Editing a minibinder against African swine fever virus polymerase X

The target is repair DNA polymerase X from African swine fever virus: MLTLIQGKKIVNDLRSRLAFEYNGQLIKILSKNIIAVGSLRREEKMLNDVDLLIIVPEKKLLKHVLPNIRIKDFSFSVKVCGERKCVLFIEWKKNTYQLDLFTALAEEKPYAVLHFTGPVSYLIRIRAALKKKNYKLNQYGLFKNQTLVPLKITTEKELIKELGFTYRIPKKRL

The starting minibinder is: GIDFEDALEAVLRESREPQAVDYRLFRAILLDEFGRRVTLTEEVIRDFYRRFRRFLGTFEVVN

This is the structural model for those sequences.
Amino acid sequence: MLTLIQGKKIVNDLRSRLAFEYNGQLIKILSKNIIAVGSLRREEKMLNDVDLLIIVPEKKLLKHVLPNIRIKDFSFSVKVCGERKCVLFIEWKKNTYQLDLFTALAEEKPYAVLHFTGPVSYLIRIRAALKKKNYKLNQYGLFKNQTLVPLKITTEKELIKELGFTYRIPKKRL
Amino acid sequence: GIDFEDALEAVLRESREPQAVDYRLFRAILLDEFGRRVTLTEEVIRDFYRRFRRFLGTFEVVN
Repeated sequence: MLTLIQGKKIVNDLRSRLAFEYNGQLIKILSKNIIAVGSLRREEKMLNDVDLLIIVPEKKLLKHVLPNIRIKDFSFSVKVCGERKCVLFIEWKKNTYQLDLFTALAEEKPYAVLHFTGPVSYLIRIRAALKKKNYKLNQYGLFKNQTLVPLKITTEKELIKELGFTYRIPKKRL
Repeated sequence: GIDFEDALEAVLRESREPQAVDYRLFRAILLDEFGRRVTLTEEVIRDFYRRFRRFLGTFEVVN
């Protein structure tokens, strides 16, 4: 359990320290490809964990990023880790906090940001409305008859509008 | 043949400063490493180079 201020400070400390090991080399993840999501992005006053989304440029690199994650000058332990989600317990200023790391491919980014920002009740309403039109929305894309529907969008805001919904800032999504 | 991961690994192994690798050097590395075993068309090399540049825009090689 942590405050929004603590969460923001933890993220600021992490932005320059996330890396992964790839073929014996340390590969730093650039800050512009690390996006705070979840309750922190919704600006909730109290957080259960810190959620970060990492944008990965190649599908085959997914097997290397989270499974070989490194955090410079942090003590941490791994609770569970796969290619798309890694749950860590990190030590920060003598306390232990849960850090959830997610990955998305560049083409998935608007869908992943929407999905991981939540809250769940908001996503359920959007997905139900789209399901009535025979669309399936998830963190990977928009689908009809199991086929990806290409949308001419690059941002979460463009995605929300293209799907036919009013854009609301993360903290007002209910 | 080879895939992008093979090309990436070769370039990272052969270059101390990946951010300085231009198309000419990228192509030279791939042809030297793989040109005897596989046919590397210019189309494939350009595709791999574009993806390599995207990798460098996302990540930074340390050391």

All structures and binding effects here are computed, not measured.

If the binder undergoes F4H and F59L, its complex is predicted to form far less readily. Originally, binder F4 rests against target E58, and binder F59 sits among target F20, I27, I29, V56 and P57. Leucine may fill that hydrophobic patch less well, but the variant cannot be placed reliably and either edit could be responsible. The starting design stays.

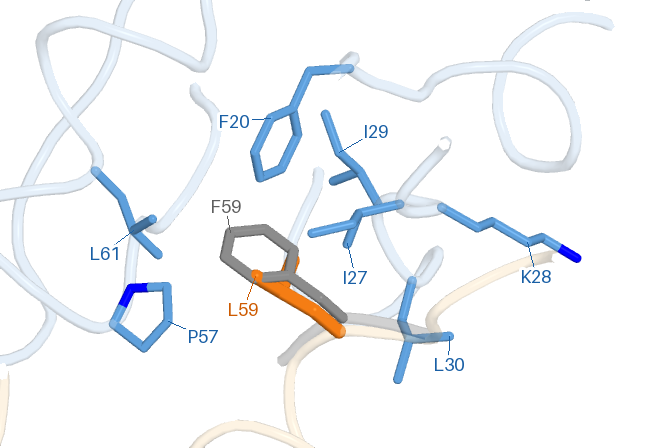
F59L near target F20, I27, I29 and P57, with the old side chain gray, the new one orange and target residues blue. Here and below, any dashes link polar atoms that lie close in one sampled model; only those that persist from model to model count as bonds in the text.

For E9I, G57Y and V61L, predicted affinity shows no real departure from the start. Binder I9 touches target N23 but cannot hydrogen bond to target Y22, binder Y57 leans on target K32, and binder L61 reaches target Q25 as well as I27. Gains and losses may cancel, and the edits are not kept.

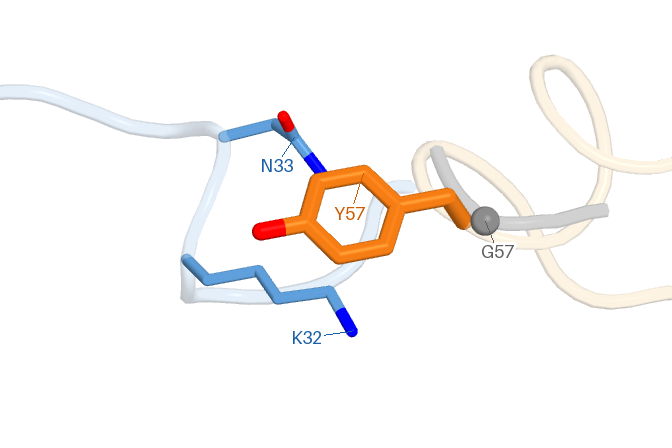
G57Y beside target K32 and N33.

The variant with R54V and E60D is predicted to be slightly affinity-lowering. Valine cannot reproduce the salt bridge from binder R54 to target E58. Binder E60 pairs with target K28 through the backbone, which aspartate could also do, although it favors strands less. Without a dependable pose, both explanations are tentative.

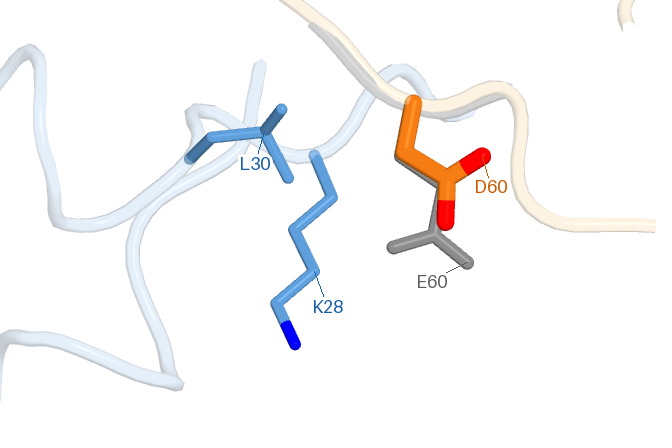
E60D beside target K28 and L30.

With E5L, E9S and V44D, predicted affinity increases. In the binder's first helix, L5 trades polar links to target K63 and H64 for nonpolar contact with target K60 and L61, while S9 hydrogen bonds to target Y22 and N23. Binder position 44 makes no consistent target contact. The credit cannot be divided, and all three edits enter the best design so far.

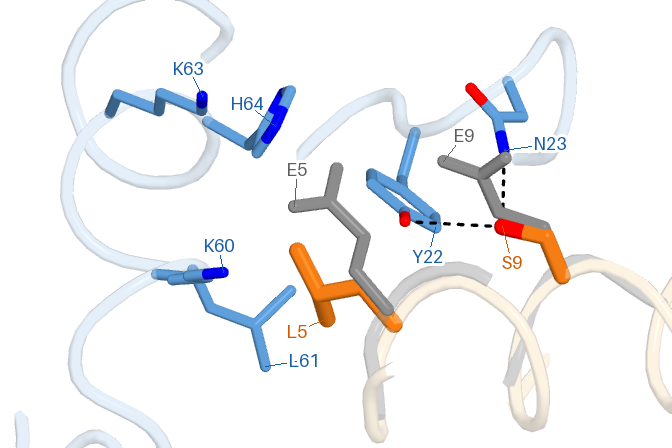
E5L and E9S with target Y22, N23, K60, L61, K63 and H64.

If this new binder takes S9F and R51K, the complex is expected to form less readily. Binder F9 lies against target Y22 and I27 but gives up serine's hydrogen bonds. Binder K51 still touches target E58 but lacks arginine's salt bridge. The lost polar interactions may outweigh the added ring.

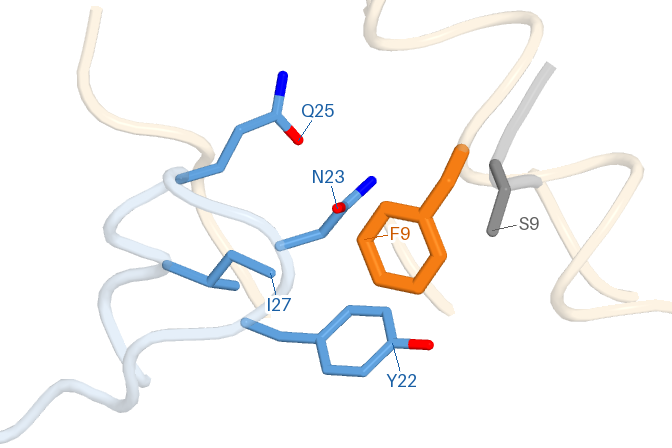
S9F near target Y22, N23, Q25 and I27.

For R54Y, G57W and N63Q, the prediction is a slight decline from the best design so far. Binder Y54 contacts target P57 and A106, losing the hydrogen bond to the P57 backbone and the salt bridge to target E58. Binder W57 adds contact with target K32, apparently too little to compensate, and binder position 63 only grazes target Q25 either way.

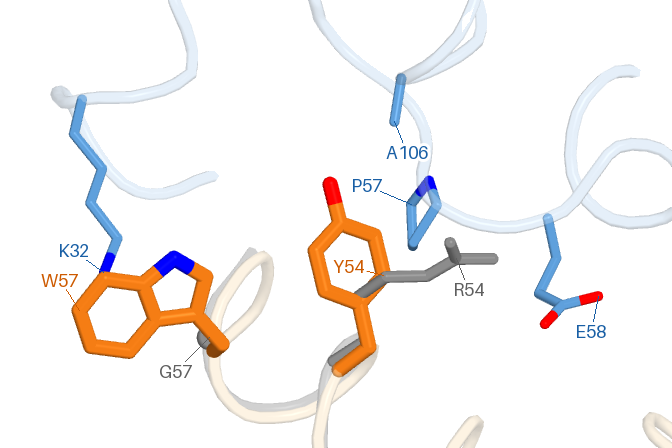
R54Y and G57W with target K32, P57, E58 and A106.

The variant with S9R and G57D is predicted to be strongly affinity-enhancing. Binder R9 keeps a hydrogen bond to target Y22 and lays its long side chain against Y22 and N23. At the end of the binder's third helix, D57 keeps the backbone hydrogen bond to target K32 and adds a salt bridge to it. Either gain could matter, and both edits are carried forward.

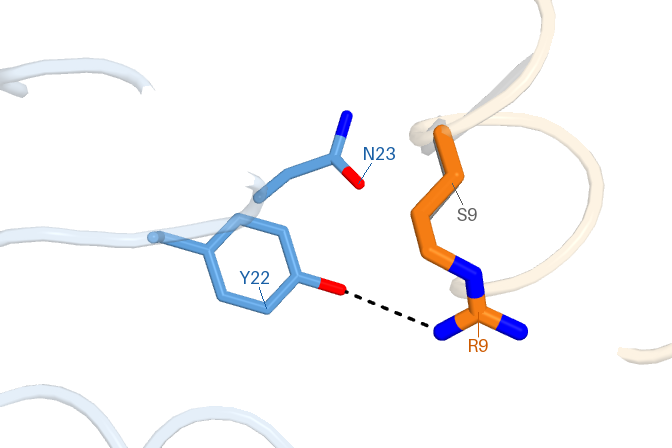
S9R beside target Y22 and N23.

With D3T and L5E, predicted affinity decreases. Threonine removes the salt bridge from binder D3 to target K60. Binder E5 leaves target K60 and L61 to hydrogen bond with target Y22 and H64. Binder L8 and L12 also meet Y22, while binder R9 loses its hydrogen bond there. The missing charge pair is a plausible cause, though it is not isolated.

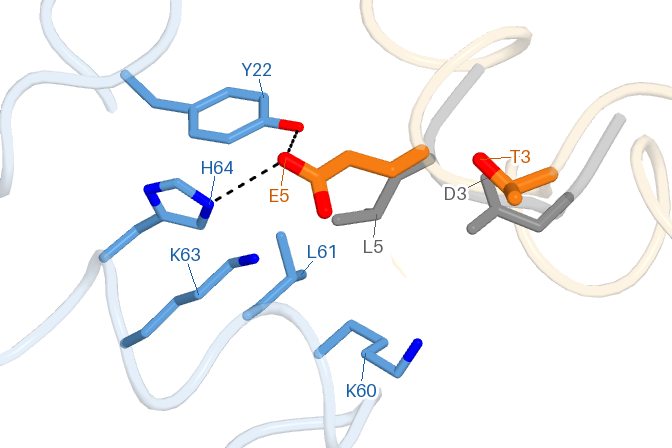
L5E and D3T with target Y22, K60, L61 and H64.

If the binder undergoes F59Y and E60W, the complex is predicted to form far less readily. Binder Y59 keeps the same hydrophobic neighbors and adds a hydrogen bond to the backbone of target I55, and binder W60 retains the pairing with target K28. These contacts do not explain the drop. Burying a hydroxyl or losing an acid beside a lysine might contribute.

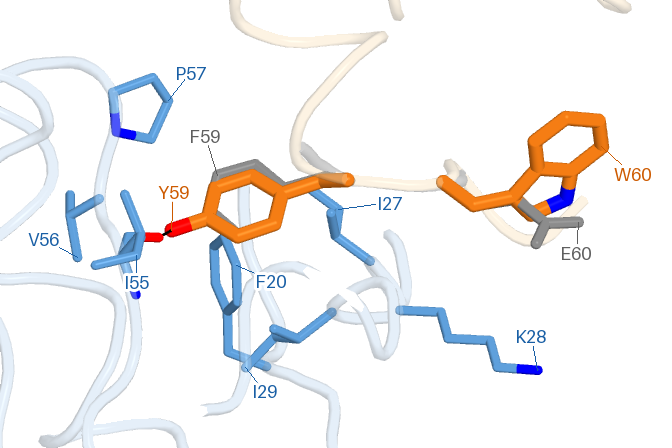
F59Y and E60W with target F20, I27, K28, I29 and I55.

For L5E, R9E and V62L, computed affinity declines from the best design so far. Binder E5 exchanges its nonpolar contacts for polar ones with target Y22, K63 and H64. Binder E9 keeps arginine's partners, and binder L62 touches target K28 as well as L26. Binder F55 loses contact with target I27, but no clear cause emerges.

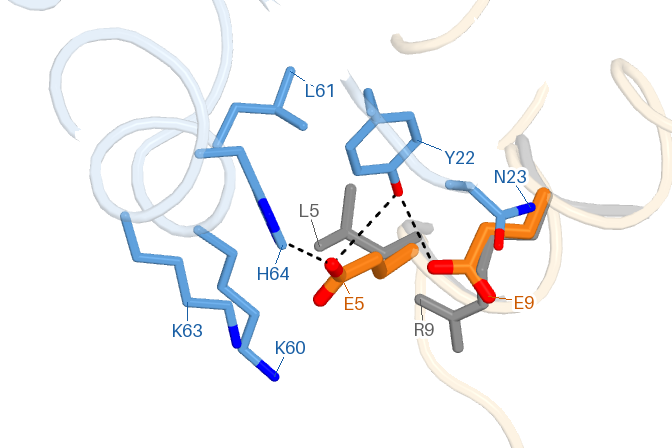
L5E and R9E with target Y22, N23, K63 and H64.

The variant with L12T and D57F is predicted to be strongly affinity-lowering. Binder L12 only brushes target Q25 beforehand, whereas binder D57 has a salt bridge to target K32 that phenylalanine cannot make. That suggests position 57, though threonine could also weaken the first helix. The modelled complex is too uncertain to check.

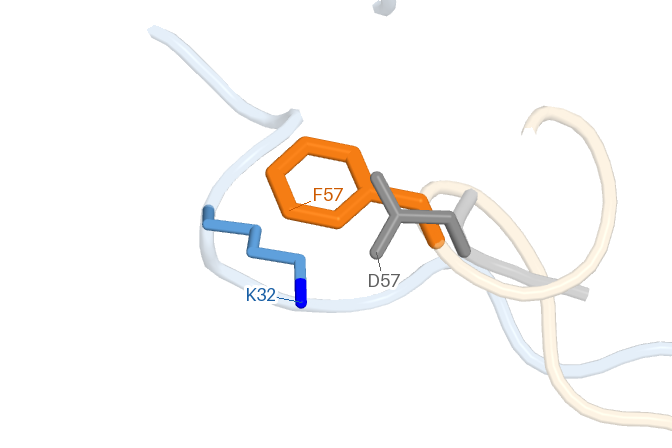
D57F beside target K32.

With R9Q, R51N and R54Y, predicted affinity falls sharply, and no trustworthy pose results. The binder gives up the arginines that engage target Y22 and N23, target E58 and the backbone of target P57, respectively. Short, neutral asparagine cannot replace the salt bridge to E58, which may be part of the cost.

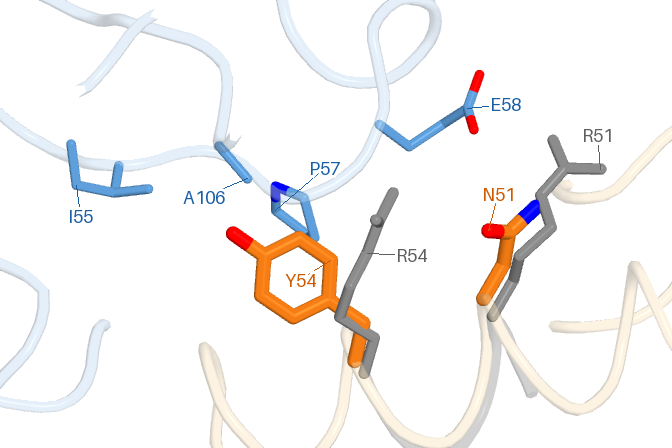
R54Y and R51N with target I55, P57, E58 and A106.

If the binder takes D57A and F59I, the complex is expected to form far less readily. Alanine removes the charge facing target K32, and isoleucine replaces the flat ring beside target F20, I27 and I29 with a smaller, branched group. Both could hurt, but the new contacts cannot be read with confidence.

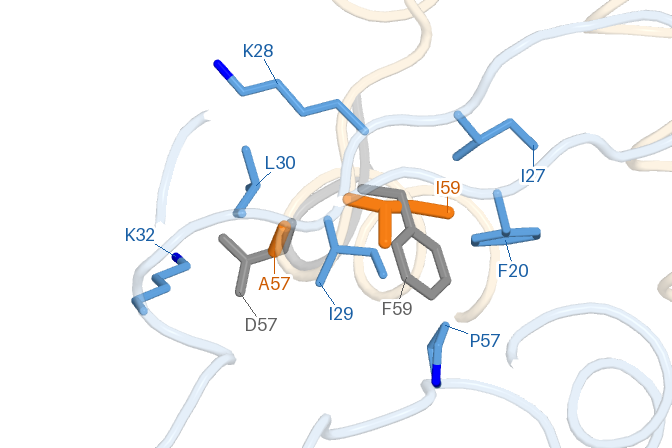
F59I and D57A with target F20, I27, I29 and K32.

For R9L, R51Y and E60I, the prediction is a large decline from the best design so far. The new side chains cannot supply binder R9's hydrogen bond to target Y22, binder R51's salt bridge to target E58, or a negative charge near target K28. Those losses may add up, though the binder's placement is unresolved.

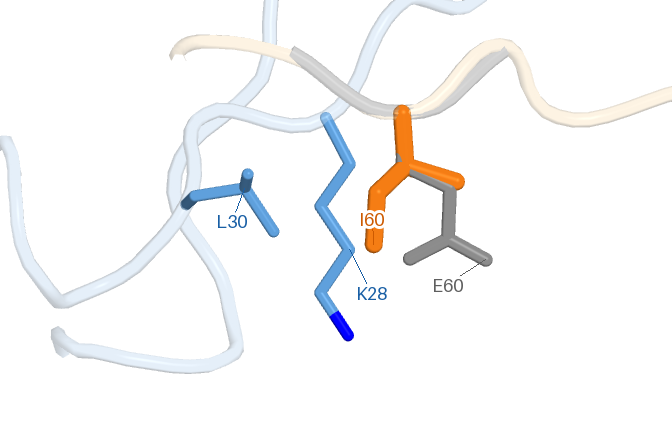
E60I beside target K28 and L30.

The variant with R9Y, F59E and V61I is computed to be strongly affinity-lowering, again without a reliable pose. Binder R9 normally engages target Y22 and N23, and binder V61 only skims target Q25 to I27. The likeliest problem is binder E59, since a carboxylate is costly to bury in the hydrophobic patch that phenylalanine occupies.

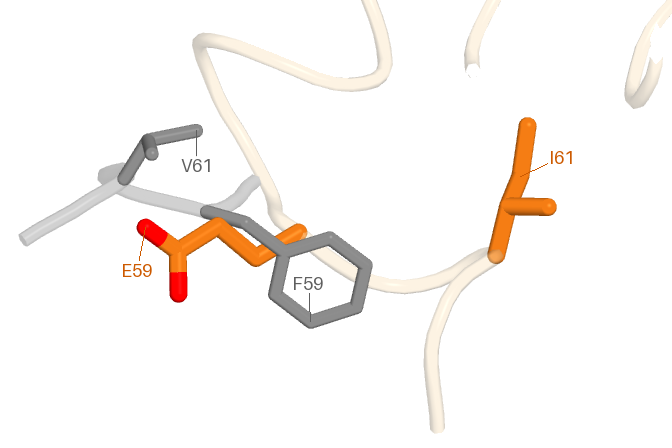
F59E and V61I, with the old binder superimposed on the new pose.

With L5E, E14K and R36P, predicted affinity increases. Binder E5 hydrogen bonds to target Y22 and H64, binder L8 and L12 close against Y22, and binder R9 loses its hydrogen bond there. Much the same rearrangement accompanies the decline with D3T and L5E, so it does not explain the gain. Binder K14 and P36 have no lasting target contact but might act through charge or helix shape. All three edits are kept.

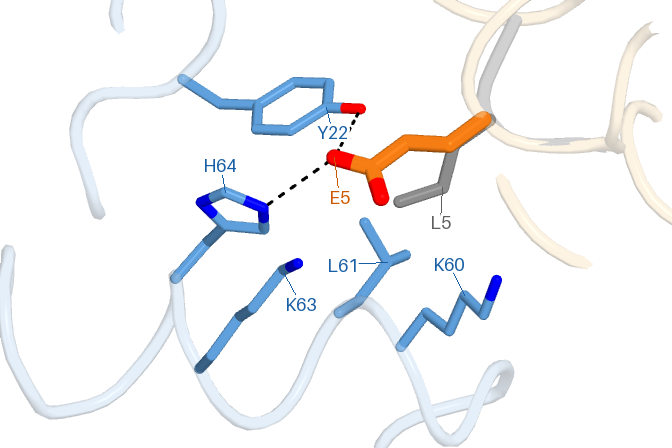
L5E with target Y22, K60, L61, K63 and H64.

If this binder undergoes R9E and D57G, the complex is predicted to form far less readily. Binder E9 gains hydrogen bonds to target Y22 and N23, while binder G57 keeps the backbone bond to target K32 but loses the salt bridge. That loss is the simplest explanation, although the charge reversal at position 9 may also count.

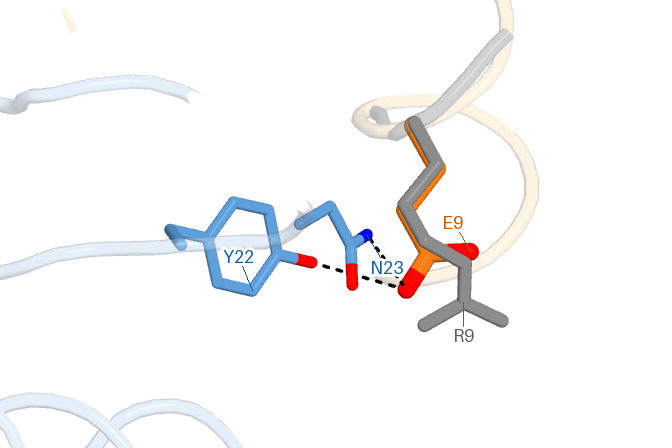
R9E beside target Y22 and N23.

For R54V, D57E and V61H, predicted affinity drops far below the best design so far. Binder position 54 hardly reaches target P57 before or after. Binder E57 keeps the charge but makes no salt bridge to target K32, suggesting that side-chain length matters. Binder H61 adds a hydrogen bond to target Q25, while neighboring V62 loses its side-chain contact with target L26.

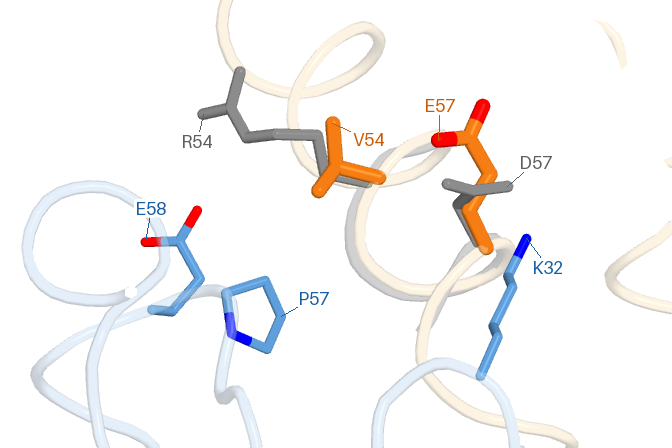
D57E and R54V with target K32, P57 and E58.

The best design overall carries E9R, E14K, R36P, V44D and G57D, with position 5 back at glutamate. It is predicted to bind far better than the start, with moderate confidence in its interface: GIDFEDALRAVLRKSREPQAVDYRLFRAILLDEFGPRVTLTEEDIRDFYRRFRRFLDTFEVVN

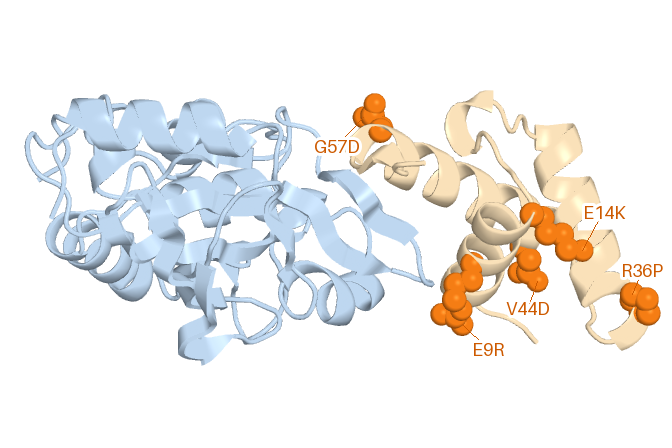
The final complex, with the target pale blue, the binder pale orange and side chains that differ from the start as orange spheres.

For this target, the predictions favor a binder whose T58, E60 and V62 pair backbone to backbone with target L30, K28 and L26, setting phenylalanine at binder position 59 against target F20, I27, I29 and P57. Binder F55 and V61 extend that hydrophobic contact. Around it, they favor matched charges: aspartate at binder position 57 for target K32, arginine at 51 for target E58, and aspartate at 3 for target K60. The first helix surrounds target Y22 with binder E5, L8, R9 and L12, though neither glutamate nor leucine is consistently preferred at position 5.

The predictions argue against replacing binder F59, even with tyrosine, or D57, even with glutamate, and against giving up R9, R51 or E60. Added bulk or extra hydrogen bonds are no guarantee of better predicted binding. Since every trial combines edits, these preferences are inferences from recurring patterns.